Mutations in a minibinder against bacterial MsrA

The target is bacterial peptide methionine sulfoxide reductase MsrA.

Target sequence: MQTSTAYFASGCFWGTEYHFMKHAGVLSTAVGFMGGHKDFPTYPEVKTGTTGHLETVEVVYDPQVTSYEELVKLFFETHDFTQLDGQGPDIGSQYLSAIFYLSPQQQEVAKKYVDILTEKGYEVATSLRPAERFWMAEDYHQQYYEHKGTTPYCHIYRKIF

Starting binder sequence: NNEEIYRRRLRFARELEPPEAARSFAEHLQHDIADMTDDSPEMRRMRQQAEQIVRLLERALAQ

Backbone model:
Amino acid sequence: MQTSTAYFASGCFWGTEYHFMKHAGVLSTAVGFMGGHKDFPTYPEVKTGTTGHLETVEVVYDPQVTSYEELVKLFFETHDFTQLDGQGPDIGSQYLSAIFYLSPQQQEVAKKYVDILTEKGYEVATSLRPAERFWMAEDYHQQYYEHKGTTPYCHIYRKIF
Amino acid sequence: NNEEIYRRRLRFARELEPPEAARSFAEHLQHDIADMTDDSPEMRRMRQQAEQIVRLLERALAQ
Repeated sequence: MQTSTAYFASGCFWGTEYHFMKHAGVLSTAVGFMGGHKDFPTYPEVKTGTTGHLETVEVVYDPQVTSYEELVKLFFETHDFTQLDGQGPDIGSQYLSAIFYLSPQQQEVAKKYVDILTEKGYEVATSLRPAERFWMAEDYHQQYYEHKGTTPYCHIYRKIF
Repeated sequence: NNEEIYRRRLRFARELEPPEAARSFAEHLQHDIADMTDDSPEMRRMRQQAEQIVRLLERALAQ
């Protein structure tokens, strides 16, 4: 089976992962950190807001069932992409909205949807950044809401597209 | 600053309607509190503020 990978940051990665892991065609997810300067970061270190890392989700998907384009749409439809200082009540650089692209093709698709949202009148706060090393978070954080049997306090789905 | 963050979190908690969402936010704050191990005056105030919000959420859930 051929698989593809994507990286998204939209605030607390517990909530971000919740939506992606339930999307048809997503084979696996992992929560972790990307974009900062600290190697081997721990969750407490990233929570200080000083490492430069964003809470990020790795999404592995089957490109015959879904697409990067569909994942980008889900990304924008499951968080407030206009908030500049975090996500909902989670304030800090580790909670910023970003798409970490792995290729020029991913960058092009991500930019397409930013442009669509801008034309609709949104002030899009999402940054588009090249992917860097993904640092997997501690096992406790993986599939957090699935294991607890609860739902996110933010990351409310809103159809936009 | 920390006071503005506290006010925004408190407002969010007061407006949070679904019981499951309130439980999830309280759990997130408990993780924050557990990671606040530095005993500086600033960290103690942040911990107290997070604990106040947790108590507010827990009271709402008890109804």

All complexes described here are computed models, and the binding outcomes are predictions drawn from them rather than measurements.

Candidate 1. Within the binder, the R8P and E27D mutations decrease predicted affinity for the target. Binder R8, in helix 1, forms a salt bridge with target D85; proline loses it and may distort the helix. In helix 2, D27 keeps the hydrogen bond to target Y144 and adds a salt bridge with target K148, so proline is the likelier liability.

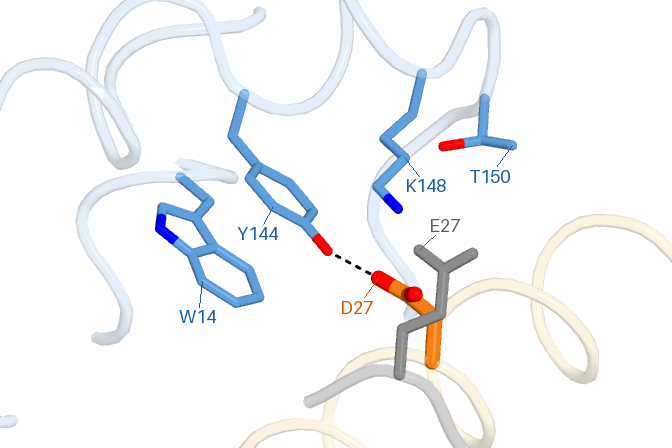
E27D near target W14, Y144, K148 and T150, with the old side chain gray, the new one orange and target residues blue. Each close-up shows one of several predicted models, with close polar atoms joined by dashes; some don't hold up in repeat predictions, and the text doesn't count them.

Candidate 2. In brief, the prediction for R9Y with E20H is much worse than for the starting design. Binder R9 pairs with target D90 and hydrogen-bonds to the backbone of target P89, whereas E20 only grazes target T151. The variant cannot be placed reliably, but losing the arginine is a plausible cause.

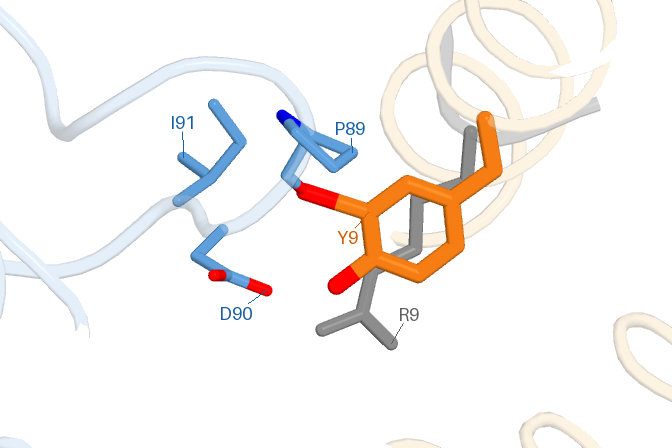
R9Y beside target P89, D90 and I91.

Candidate 3. The modelled S24A and H28Q variant looks like a far worse binder than the starting design. Binder S24 hydrogen-bonds to the backbone of target T151, and H28 lies against target C12, W14 and Y153. The new contacts are uncertain, though removing both a hydroxyl and a ring may loosen helix 2 from the target.

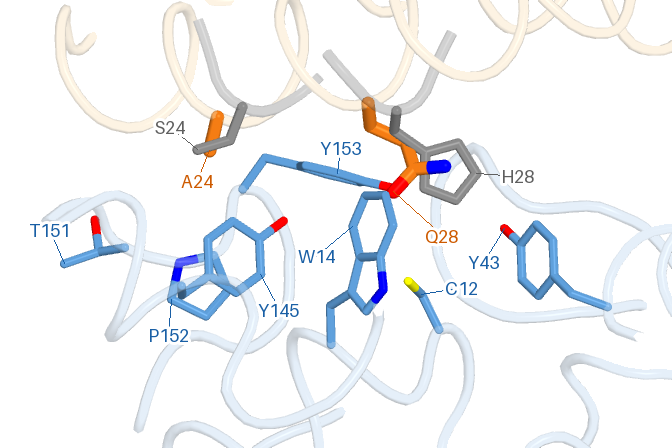
H28Q and S24A among target C12, W14, Y145, T151 and Y153.

Candidate 4. S24F with F25L is predicted to impair binding severely. No dependable arrangement emerges. Phenylalanine may be too bulky for the serine's place beside target Y145 and Y153, while leucine removes the binder ring that rests on target P89 and Y153.

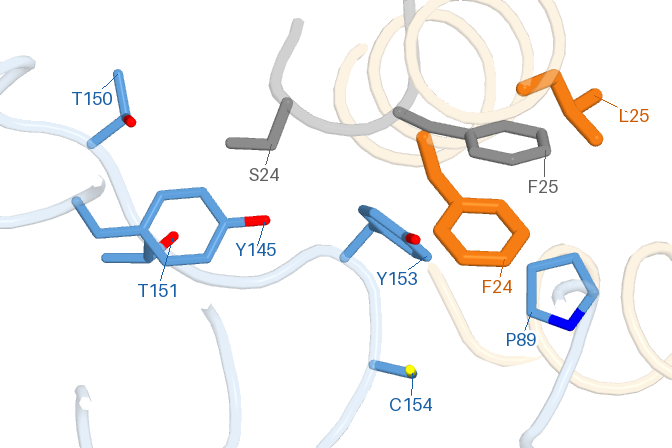
S24F and F25L laid onto the earlier design's pose, near target P89, Y145, T151 and Y153.

Candidate 5. Together, F12E, S24D and D35L greatly decrease the binder's computed affinity. Position 12 loses contact with target Y153, position 24 loses its bond to target T151, and binder R9 leaves target P89 and D90. Carboxylates probably suit this aromatic surface poorly, and new packing between L35 and target Y43 does not appear to compensate.

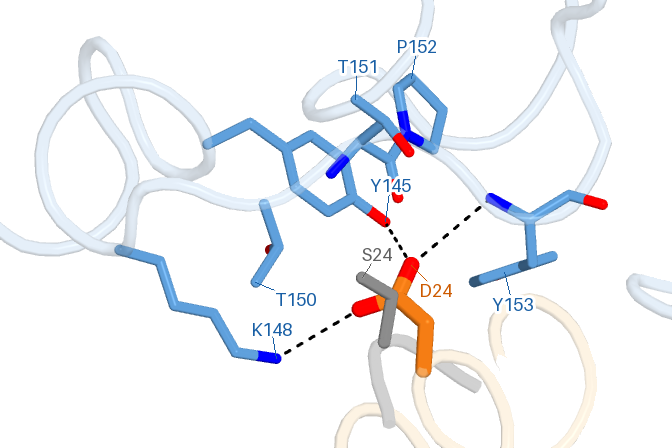
S24D near target Y145, K148, T151 and Y153.

Candidate 6. For R8Y with S24N, the predicted verdict is much worse. Tyrosine cannot reproduce the salt bridge to target D85, and asparagine may fit poorly where serine meets the target T151 backbone. Both explanations are tentative, since the model settles on no trustworthy complex.

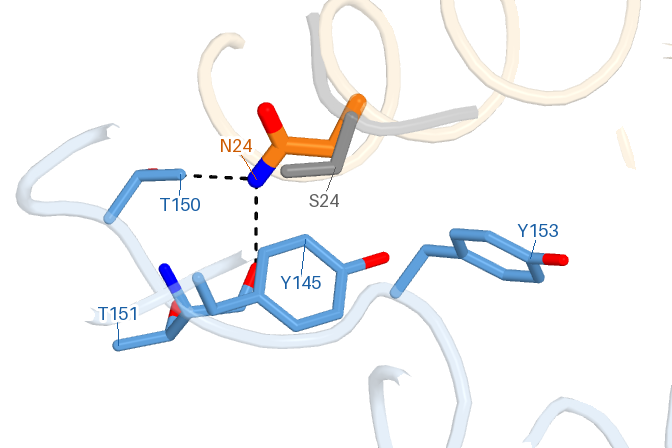
S24N beside target Y145, T150, T151 and Y153.

Candidate 7. The F25Y and H31Q variant looks, in the model, like a better binder than the starting design. Y25 retains the phenylalanine's packing against target P89 and Y153. Q31 gives up the histidine's hydrogen bond to target Y140 and only brushes the nearby rings, while binder R9 loses its salt bridge. These contacts do not explain the gain. Both mutations are carried forward.

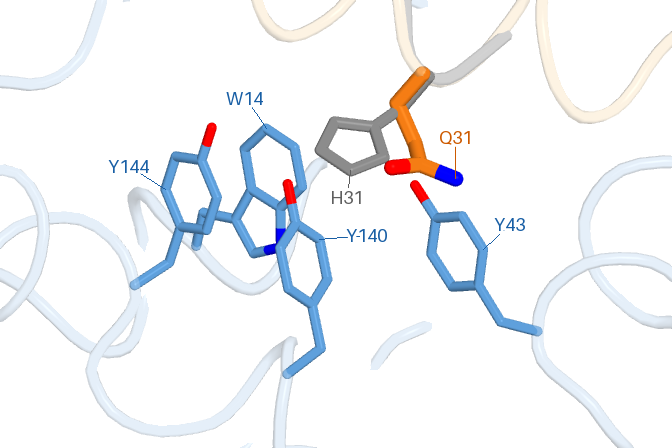
H31Q near target W14, Y43, Y140 and Y144.

Candidate 8. Y25F with H28F is expected to weaken binding sharply relative to the best design so far. Position 25 keeps its partners. F28 adds contact with target C12 and D90 but loses the histidine's hydrogen bond to target Y153. A nonpolar ring beside a carboxylate may be costly, as may the missing hydroxyl at position 25.

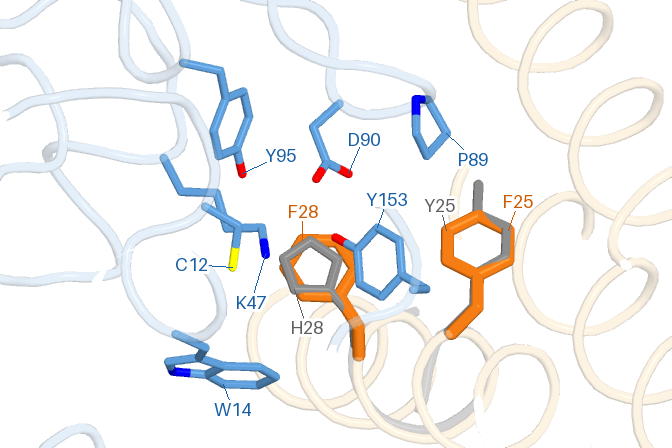
H28F and Y25F among target C12, W14, P89, D90 and Y153.

Candidate 9. Within the binder, L16F and H28R greatly reduce predicted affinity. Loop residue 16 goes from skimming target Y153 to having no stable contact. R28 gains a salt bridge with target D90 and a hydrogen bond to target Y95, but approaches the positive target K47. Binder R9 detaches from target P89 and E27 loses its bond to target Y144, suggesting that accommodating arginine disturbs both helices.

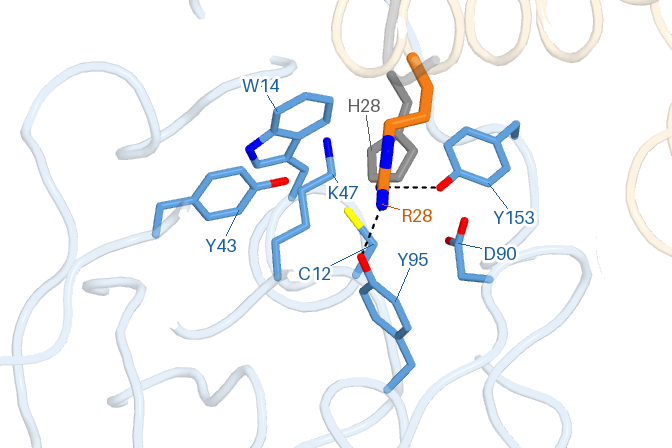
H28R among target W14, K47, D90, Y95 and Y153.

Candidate 10. In a word, the prediction for E20D with A21Q is better. Where E20 hardly meets target T151, D20 hydrogen-bonds to its backbone and side chain and rests against target T150. Q21 contacts target Y153, as alanine does. The shorter carboxylate plausibly fits this target loop better, although neither mutation is tested alone. Both are retained.

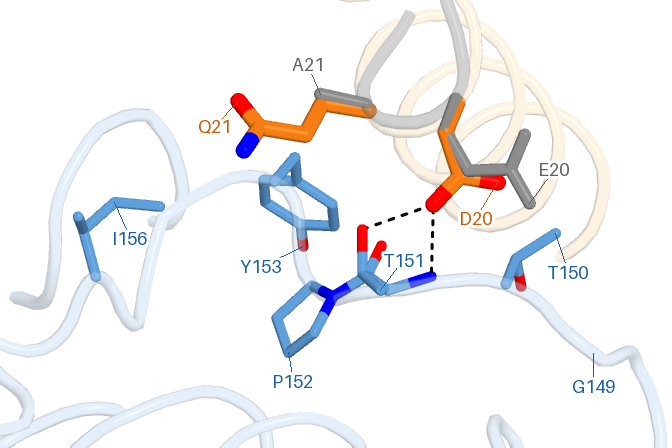
A21Q and E20D beside target T150, T151, P152 and Y153.

Candidate 11. The modelled I5W, R8V and D20A variant looks far weaker than the best design so far. Positions 5 and 8 both lose contact with target I91, the salt bridge to target D85 disappears, and A20 lacks the aspartate's bonds to target T151. The damage may be shared between the two helices.

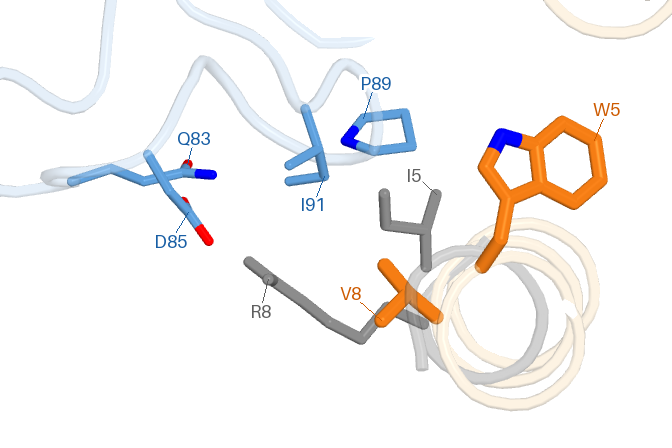
R8V and I5W near target Q83, D85, P89 and I91.

Candidate 12. Y25F with Q31H is predicted to impair binding. F25 keeps the same packing partners, position 31 shifts from target Y43 to W14, and binder R9 regains its salt bridge with target D90. The contacts offer no clear cause, but the result agrees with candidate 7, which this pair reverses.

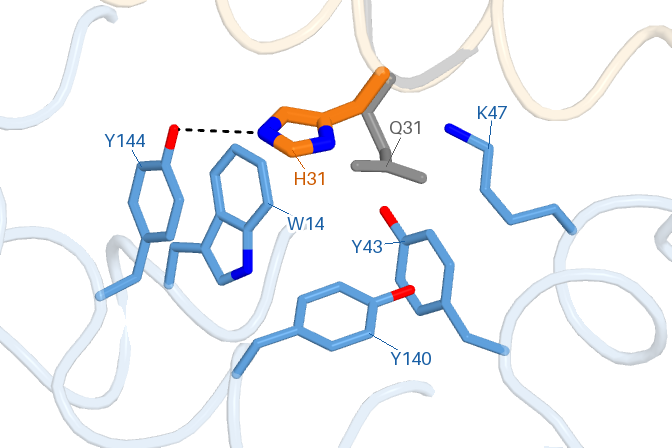
Q31H near target W14, Y43, Y140 and Y144.

Candidate 13. The E27D, H28F and Q31H mutations leave the binder's computed affinity about the same. D27 preserves the bond to target Y144, and H31 exchanges target Y43 for W14, Y140 and Y144. F28 again trades a hydrogen bond for wider packing, while binder R9 leaves target P89. Gains and losses may cancel, and comparison with candidate 8 suggests that F28 is tolerable in some surroundings. None of these mutations is carried forward.

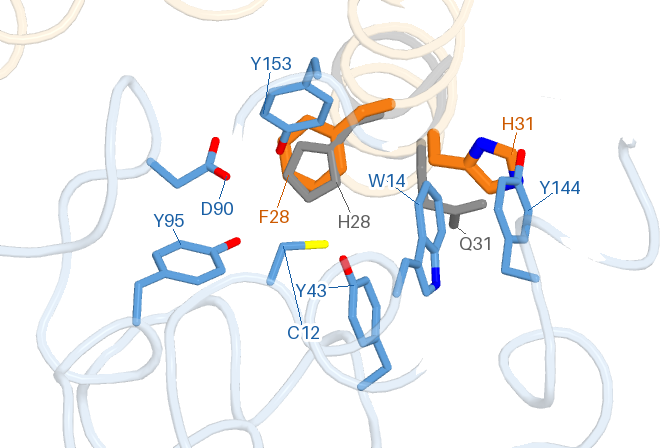
H28F and Q31H among target C12, W14, D90, Y144 and Y153.

Candidate 14. Put briefly, Q21F with Q31N is predicted to be much worse. F21 extends its contacts from target Y153 to P152 and I156, and position 31 moves from target Y43 to W14. However, binder D20 loses its bond to the target T151 backbone and R9 loses target P89, so the larger ring may shift the binder out of place.

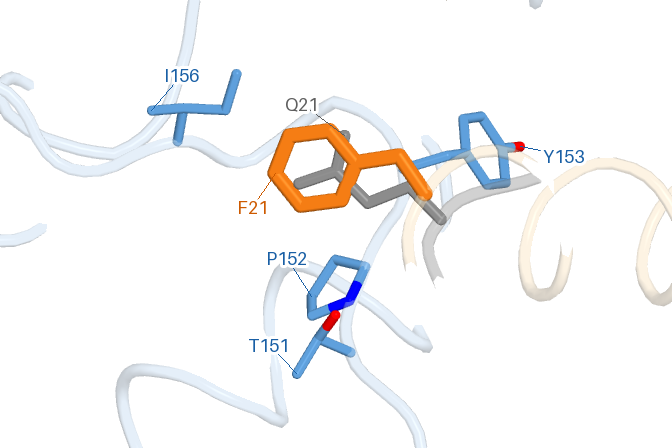
Q21F beside target T151, P152, Y153 and I156.

Candidate 15. The F12Q and E27R variant is modelled as a far poorer binder than the best design so far. Its position on the target is unresolved. Glutamine removes the ring that covers target P89 and Y153, and arginine replaces the hydrogen-bond partner of target Y144 with a charge that target K148 may repel.

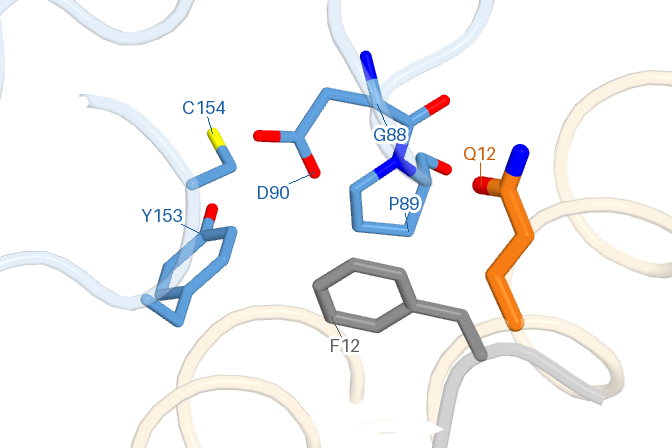
F12Q laid onto the earlier design's pose, near target G88, P89, D90 and Y153.

Candidate 16. A22K, H28K and Q31H together are predicted to improve binding. Position 22 has no stable target contact before or after. K28 loses the histidine's hydrogen bond to target Y153 but lies along target C12, W14 and Y153, forming a salt bridge with target D90 and a hydrogen bond to target Y95. H31 adds target W14 and Y140 to the Y43 contact, and binder D35 pairs with target K47. These gains seem to outweigh the like charges now close together, binder K28 with target K47 and binder D32 with target D90. Lysine may fit more easily than the bulkier arginine of candidate 9, though the accompanying mutations differ. All three mutations are kept.

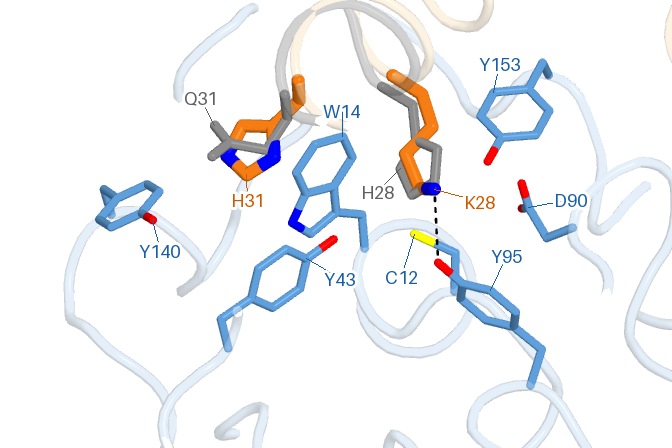
H28K and Q31H among target W14, Y43, D90, Y95, Y140 and Y153.

Candidate 16 is the best design overall and is predicted to bind far better than the starting design. It carries E20D, A21Q, A22K, F25Y and H28K, with position 31 restored to histidine.

Final binder sequence: NNEEIYRRRLRFARELEPPDQKRSYAEKLQHDIADMTDDSPEMRRMRQQAEQIVRLLERALAQ

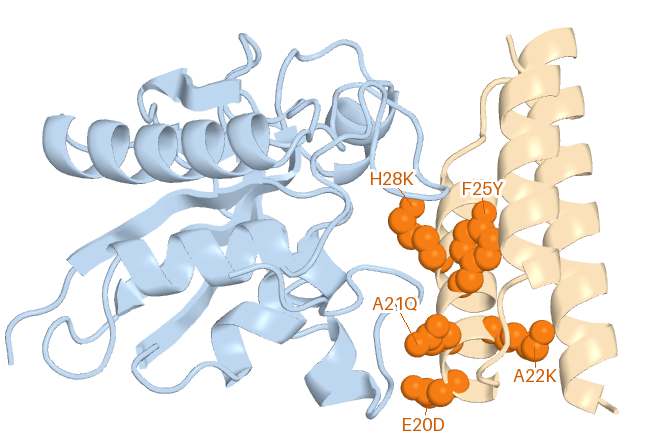
The whole final complex, with the target pale blue, the binder pale orange and side chains that differ from the start as orange spheres.

Because every candidate combines mutations, preferences at single positions are inferences. On binder helix 1, the predictions favor aliphatic I5 against target I91, positive R8 by target D85, R9 along target P89 and aromatic F12 over target P89 and Y153.

On helix 2, they favor short hydrogen-bonding side chains, D20 and S24, at target T151, tyrosine at position 25 over target P89 and Y153, and an acid at position 27 for target Y144. Lysine suits position 28, where its chain can meet target W14 and Y153 and its charge can reach target D90. Histidine or glutamine serves at position 31, depending on context, and acidic D32 and D35 complement target K47.

The predictions argue against replacing binder R8, R9, F12 or S24, returning position 25 to phenylalanine, or adding bulk such as F21 or R28, whose new contacts come with the loss of established hydrogen bonds to the target's loops.